How can a nanobody fit against a cluster of aromatic side chains while satisfying the polar groups among them? That is the problem posed by this site on a bacterial SnoaL 3 domain protein of the NTF2 superfamily. The structures and binding effects described here may be plausible, but they are computed predictions, not measurements.

Target sequence: MRWLICLVGLLCHSALATEKEAVDNVISNLHKFAAQANYASYFAQYDEEAIFIGTDASETWTLEEFKNYAKPVFDRGSGWTYKSRERHIYFSPNKDVAWFDELLDNASLGLTRGTGVLIKTEGGWKFTQYHLTIPIPNELAKTLTSQIKTFSAGNKKPVE

Starting nanobody: QVQLVESGGGLVQPGGSLRLSCAASGFSFRFFAMNWVRQPPGKGLEWVSGISPGGFETTYADSVEGRFTIIRDNDKKMVYLQMTSLKTEDTAVYYCARENRSVFFDGEPIMDVEGQGTQVTVSS

Predicted starting complex, target first:
């Protein structure tokens, strides 16, 4: 009886660790395939209904829009490189939805934050959302938001 | 299918004016910066002018600044190049090109030249 309980407990722990590792691997593979300029493998990590959200407020892309926008970059063979500094992964109670946040280092932008949502499909875990942002230090927020307000006022289209 | 169709070229005398047009289709035009590039006879492509996705930020090569004006109409998916005070050195095939400006990608922006271009000939 005690040994059966220990075996069941160990198997449940291994199954949970396996799902966290599976999601962790999908997120890490996304960045790896981007850095390799591997278009097919990069986009295979997304569900067909996925949304990609860039750093600019206008950049909310369907998967088709993002594919079209990114294809020239991959065709050049350069891609992009983000290296994870830290990552936190969370699960729904049924383990069929995962969400995450990560801090990423990029040679051009410096510190960035990625967040997103994955769904478990028959083909494994797939992104349904990825969002990249540039975090603003609190000490700079007032200065930067003033500059952004000035920039946005100059580019604003007339209302009606 | 991405398409960029240039038009409005022709033969003009030095000091003359032309307006080039570029009709875009097959992509989300509003997300892309747009550019004019040109290919003089026997030379490679050279950049002429660029315009931001919103249309409020324009840039020009030194050789054309003050003479050329780039304009876009996002509702009609059109880019224009208003050329004035044309010189024989402006003789070239002119292409419009879309440009990825998202900072998410590493490296320099990519300009895609997809159309056949439009010939501008400035000759006495």
């Amino acid at each position: 009886m005690r040994w059966l309980i220990c075996l069941v407990g160990l198997l449940c722990h291994s199954a949970l660790a396996t799902e966290k590792e599976a999601v962790d691997n999908v997120i890490s593979n996304l960045h790896k395939f981007a850095a390799q300029a591997n278009y097919a493998s990069y986009f295979a990590q997304y569900d067909e209904e996925a949304i990609f959200i860039g750093t600019d407020a206008s950049e909310t892309w369907t998967l088709e829009e993002f594919k079209n926008y990114a294809k020239p970059v991959f065709d050049r063979g350069s891609g992009w490189t983000y290296k994870s500094r830290e990552r936190h992964i969370y699960f729904s109670p049924n383990k069929d939805v995962a969400w995450f946040d990560e801090l990423l280092d990029n040679a051009s932008l410096g510190l960035t934050r990625g967040t997103g949502v994955l769904i478990k499909t028959e083909g494994g875990w797939k992104f349904t959302q990825y969002h990249l942002t540039i975090p603003i230090p609190n000490e700079l927020a007032k200065t930067l938001t003033s500059q952004i307000k000035t920039f946005s006022a100059g580019n604003k289209k007339p209302v009606e | 299918q991405v398409q960029l169709v240039e038009s409005g070229g022709g033969l003009v005398q030095p000091g003359g004016s032309l307006r080039l047009s570029c009709a875009a289709s097959g992509f989300s035009f509003r997300f892309f910066a747009m550019n004019w590039v040109r290919q003089p006879p026997g030379k490679g492509l050279e950049w002429v002018s660029g315009i931001s996705p919103g249309g409020f930020e324009t840039t020009y090569a030194d050789s054309v600044e003050g003479r050329f004006t780039i304009i876009r109409d996002n509702d009609k998916k059109m880019v224009y190049l208003q050329m004035t005070s044309l010189k024989t050195e402006d003789t070239a095939v002119y292409y419009c090109a879309r440009e990825n400006r998202s900072v998410f990608f590493d490296g320099e922006p990519i300009m895609d030249v997809e159309g056949q271009g439009t010939q501008v000939t400035v000759s006495s």

Numbering runs sequentially along each chain, without an antibody scheme. All substitutions are in the binder and are made on the working design, the best so far. They carry forward only if the new design ranks higher.

Q: What does p.Asp106Ile do to the starting design?

A: It is predicted to be very harmful. Binder Asp106 rests against target Trp80 and hydrogen-bonds to target Arg76, Asn106 and the Thr81 backbone. Isoleucine has no polar side-chain atoms, which probably explains why the variant cannot be placed reliably.

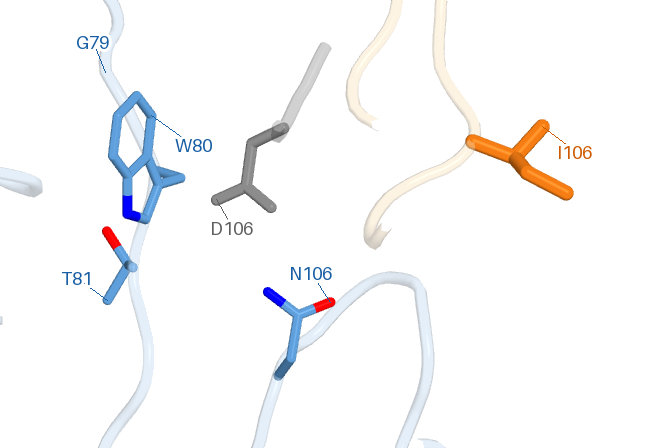
p.Asp106Ile overlaid on the earlier pose, with the old side chain gray, the new one orange, and target Trp80, Thr81 and Asn106 blue. Only one of the repeated predictions is pictured each time, with dashes for its possible hydrogen bonds; the discussion ignores those that don't recur across predictions.

Q: How does p.Phe32Ile fare?

A: Predicted affinity is lower. Phe32, in the binder's first variable loop, lies against target Tyr69. The pose with isoleucine is uncertain, but a flat ring may suit that tyrosine better than a branched chain.

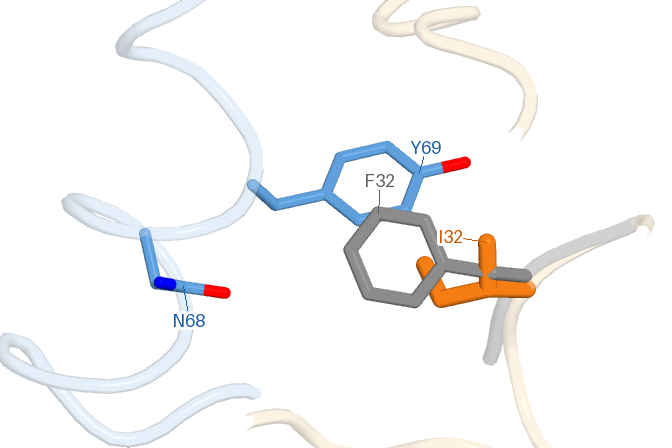
p.Phe32Ile overlaid on the earlier pose, beside target Asn68 and Tyr69.

Q: What follows from adding a hydroxyl with p.Phe104Tyr?

A: It is predicted to impair binding. Phe104, in the binder's long third loop, sits among target Phe52, Trp80, Tyr82 and Leu132. No dependable pose emerges with tyrosine, perhaps because this largely nonpolar pocket cannot accommodate the hydroxyl.

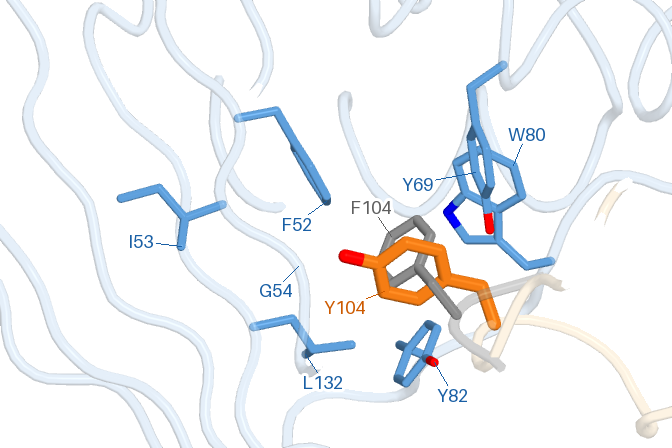
p.Phe104Tyr among target Phe52, Trp80, Tyr82 and Leu132.

Q: Where does p.Asn100Phe rank?

A: It ranks lower. Binder Asn100 both touches target Tyr69 and hydrogen-bonds to its backbone. A phenyl ring cannot supply that bond, a possible reason the modelled placement becomes uncertain.

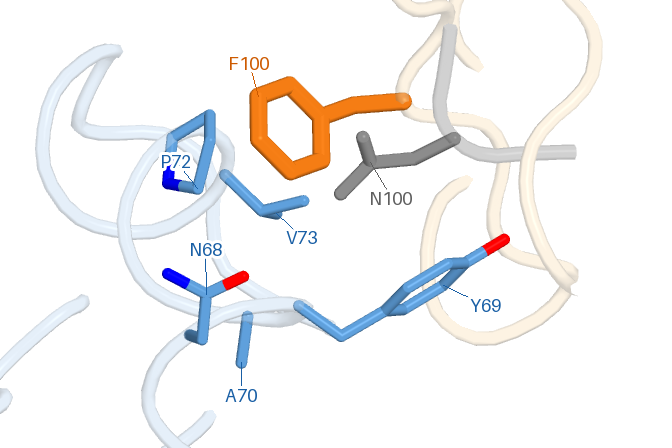
p.Asn100Phe overlaid on the earlier pose, near target Tyr69, Pro72 and Val73.

Q: What is the effect of p.Glu108Phe?

A: It is predicted to be harmless, but offers no gain. Binder Glu108 bonds through its backbone to target Arg76, whereas phenylalanine finds no lasting partner. The binder's Asp106 backbone switches from target Arg76 to Ser108, and its Phe31 reaches target Tyr69, so gains may offset losses.

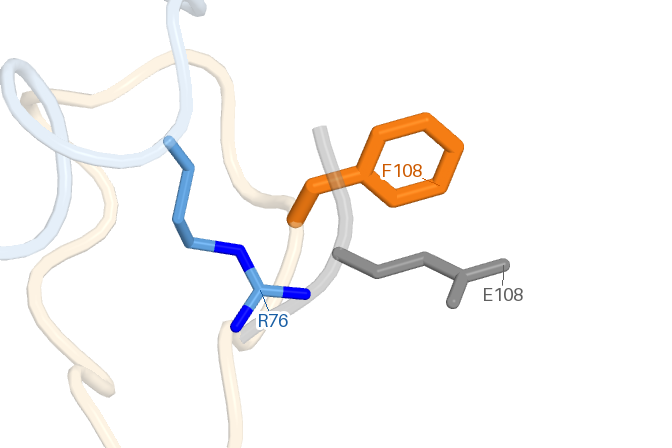
p.Glu108Phe beside target Arg76.

Q: How does p.Phe31Tyr/p.Phe56Tyr compare?

A: Predicted affinity is about the same. Binder residue 31 keeps its contact with target Trp61 and adds Glu65, while residue 56 goes from grazing the target's tail to resting on Asn155 there. The added contacts bring no evident benefit, and neither substitution is kept.

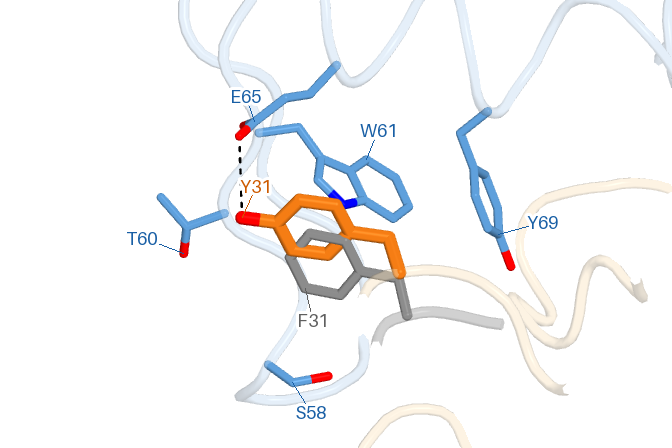
p.Phe31Tyr with target Trp61, Glu65 and Tyr69.

Q: What happens with p.Phe32Tyr?

A: It is predicted to be helpful and enters the working design. The ring still lies against target Tyr69, and neighbouring binder Phe31 gains contacts with target Thr60 and Tyr69. The hydroxyl has no clear target partner, so the benefit may come from how the loop settles.

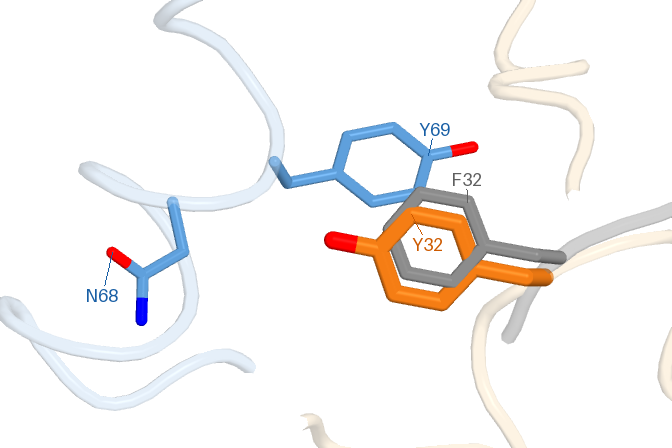
p.Phe32Tyr beside target Asn68 and Tyr69.

Q: With binder Tyr32 in place, what does p.Asn100Phe do?

A: This design ranks far lower. Its pose is again unreliable, consistent with a need for asparagine's hydrogen bond to the target Tyr69 backbone.

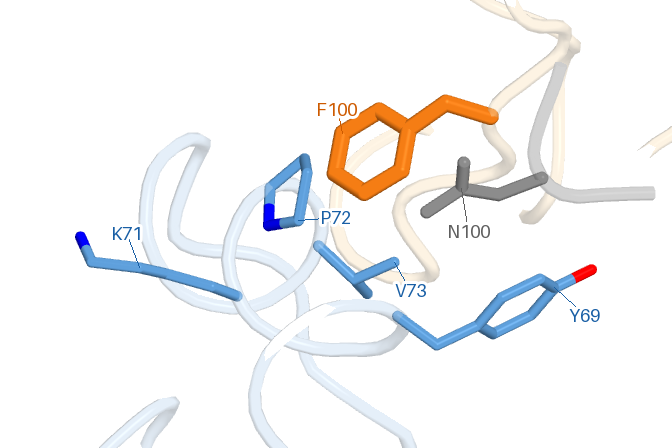
p.Asn100Phe overlaid on the earlier pose, near target Tyr69, Lys71 and Pro72.

Q: How does p.Asn100Trp/p.Phe104Tyr fare?

A: The pair is predicted to impair binding severely. It removes the amide that bonds to target Tyr69 and adds a hydroxyl to the ring that sat by target Phe52. No trustworthy pose results, and the two effects cannot be separated.

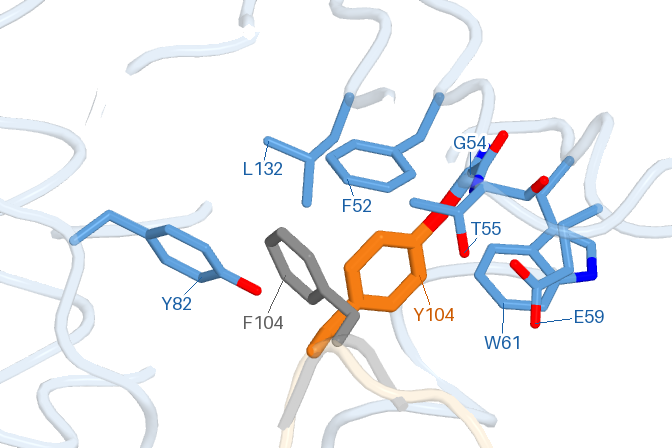
p.Phe104Tyr with target Phe52, Trp61, Tyr82 and Leu132.

Q: What comes of p.Asp106Leu?

A: Predicted affinity is far lower. In the working design, Asp106 hydrogen-bonds to target Arg76, Gly79, Thr81 and Asn106. Leucine has a similar branched shape yet gives no settled pose, suggesting that aspartate's polar chemistry matters.

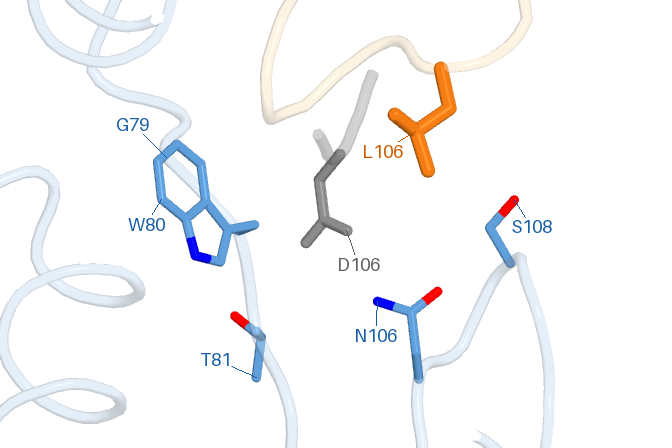
p.Asp106Leu overlaid on the earlier pose, near target Gly79, Trp80, Thr81 and Asn106.

Q: What is the effect of p.Gly54Arg/p.Phe104Leu?

A: The pair is predicted to improve binding, and both carry forward. Binder Leu104 keeps target Phe52, Trp80 and Tyr82 as partners and trades Leu132 for Phe66, while binder Val103 gains target Thr55. Binder Arg54 brushes target Asp56 and Ser58, where glycine made no persistent contact. Pocket fit or charge attraction could be responsible, but neither substitution is tested alone.

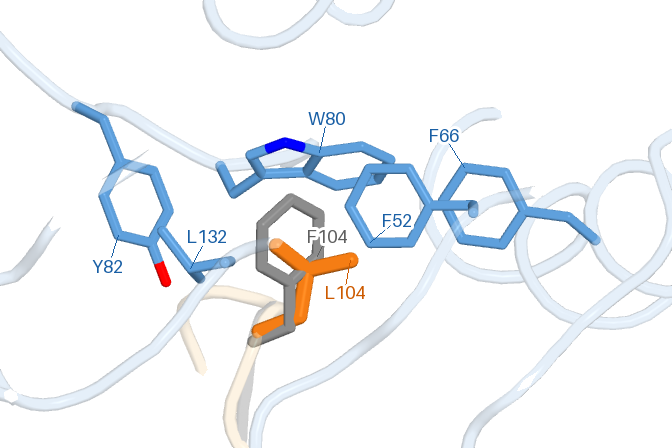
p.Phe104Leu among target Phe52, Phe66, Trp80, Tyr82 and Leu132.

Q: Where does p.Phe105Trp rank?

A: It ranks lower. Tryptophan retains contacts with target Tyr69, Ala70, Val73 and Trp80 but loses Phe66. Binder Ser102 also lets go of target Glu59 and Tyr69, although binder Asp106 gains a bond to target Ser108. The larger ring may displace the loop.

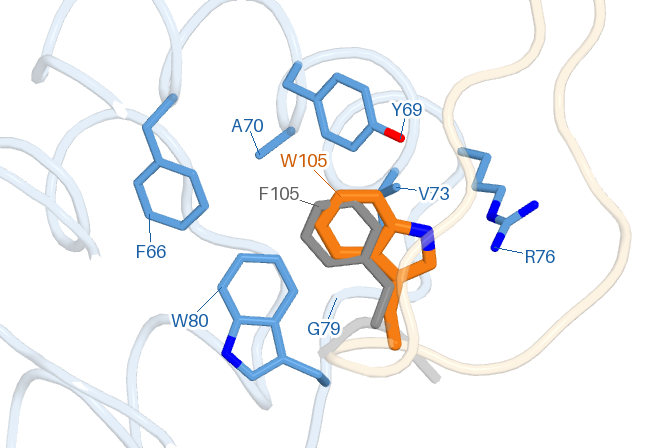
p.Phe105Trp among target Phe66, Tyr69, Val73 and Trp80.

Q: What does p.Tyr32Pro do?

A: It is predicted to be very harmful. Proline still touches target Tyr69, while binder Ser102 loses its hydrogen bond to target Glu59. The contacts hardly explain so large a drop; proline may distort the loop's backbone.

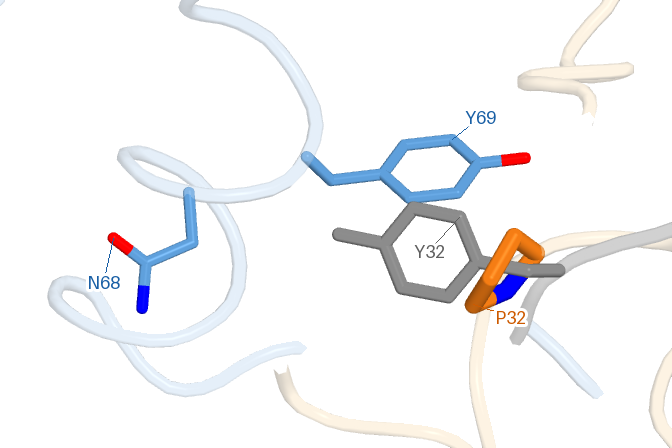
p.Tyr32Pro beside target Asn68 and Tyr69.

Q: How does p.Glu99Tyr compare?

A: Predicted affinity is much lower. Binder Glu99 only skims target Tyr69, yet the variant cannot be placed with confidence. Direct contacts do not account for this, though glutamate might support the third loop's shape.

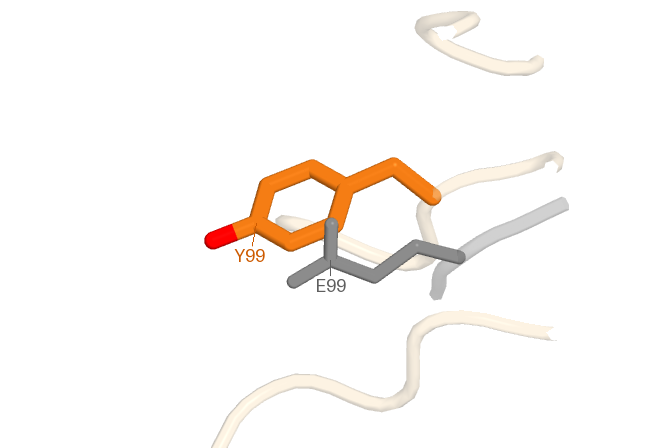
p.Glu99Tyr, with no target residue close enough to draw.

Q: What happens with p.Arg101Ser?

A: It ranks higher and becomes the working design. Both residues bond to target Tyr69 through their backbone, and binder Val103 loses its contact with target Thr55. The contacts leave the gain unexplained, though shedding a long, charged side chain with no steady target partner may help.

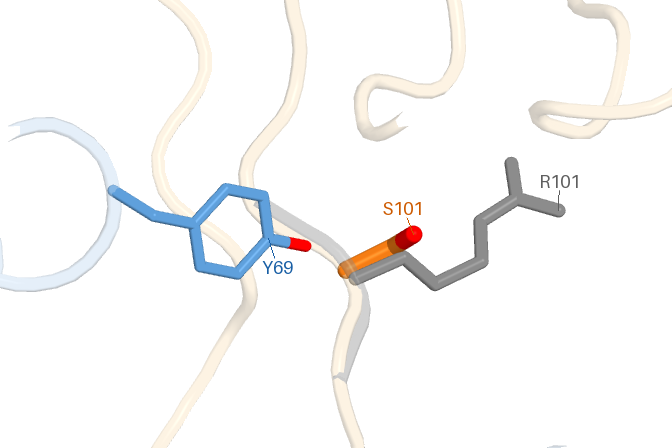
p.Arg101Ser beside target Tyr69.

Q: What follows from p.Ser101Asp/p.Gly107Ile?

A: The pair is predicted to impair binding greatly. Binder Asp101 keeps the backbone bond to target Tyr69. Where Gly107 grazed target Arg76, isoleucine meets target Val73 and Ser78, and binder Glu57 gains target Phe151. However, binder Leu104 loses target Trp80, and binder Asp106 loses its bond to target Arg76. The loop may need glycine's flexibility, or the new charge may be unfavorable.

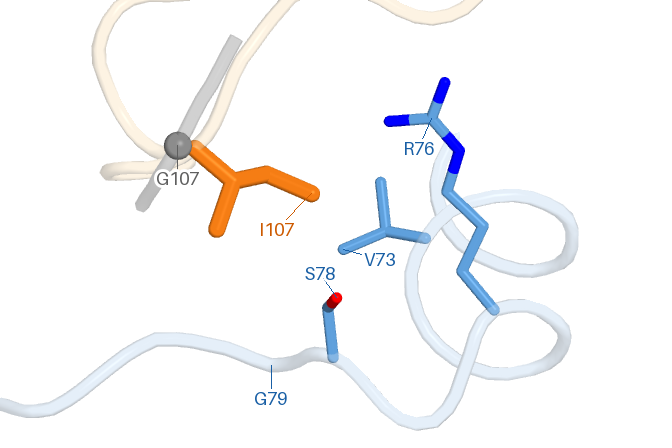
p.Gly107Ile with target Val73, Arg76, Ser78 and Gly79.

Q: How does p.Asp106Arg fare?

A: It ranks far lower. Aspartate's hydrogen bonds and its contact with target Trp80 vanish, leaving arginine only a glancing touch on target Ser108. Binder Leu104 also loses target Trp80. Polarity alone seems insufficient, as this spot appears to suit a short hydrogen-bond acceptor.

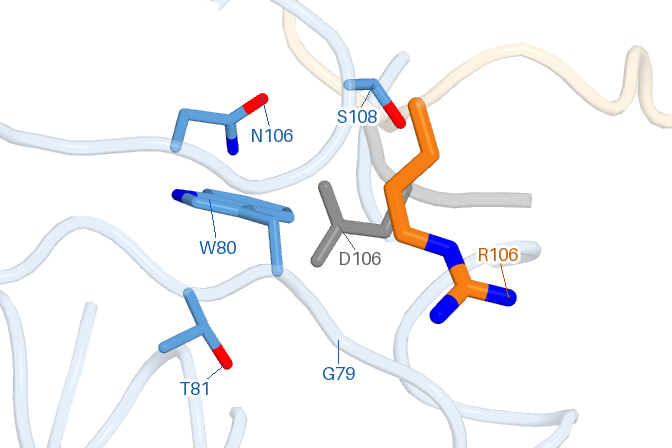
p.Asp106Arg near target Trp80, Thr81, Asn106 and Ser108.

The best design overall carries p.Phe32Tyr/p.Gly54Arg/p.Arg101Ser/p.Phe104Leu. It ranks far higher than the start, and its interface is predicted with moderate confidence.

Its sequence: QVQLVESGGGLVQPGGSLRLSCAASGFSFRFYAMNWVRQPPGKGLEWVSGISPRGFETTYADSVEGRFTIIRDNDKKMVYLQMTSLKTEDTAVYYCARENSSVLFDGEPIMDVEGQGTQVTVSS

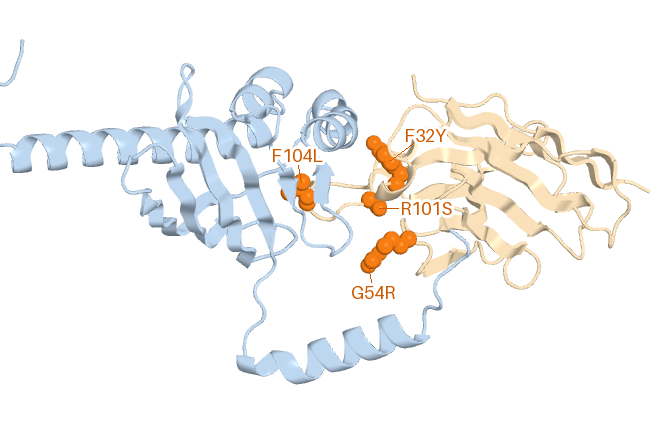
The whole final complex, with the target pale blue, the binder pale orange and the side chains that differ from the start as orange spheres.

The predictions favor a binder whose third loop combines hydrophobic packing with small polar residues. Binder Leu104 occupies the pocket of target Phe52, Phe66, Trp80 and Tyr82, though its advantage is seen only together with binder Arg54. Binder Phe105 covers target Tyr69, Ala70, Val73 and Trp80. Beside it, aspartate is strongly preferred at binder position 106, bonding to target Thr81 and Asn106. Around target Tyr69, the favored binder residues are tyrosine at 32, asparagine at 100 and serine at 101, with Ser102 also reaching target Glu59.

In the binder, the predictions disfavor isoleucine or proline at 32, aromatic replacements at 99 and 100, tyrosine at 104, tryptophan at 105, hydrophobic or long cationic side chains at 106, and Asp101 paired with Ile107. They favor side chains that fit while preserving the loop's hydrogen bonds over those that merely add bulk or contacts.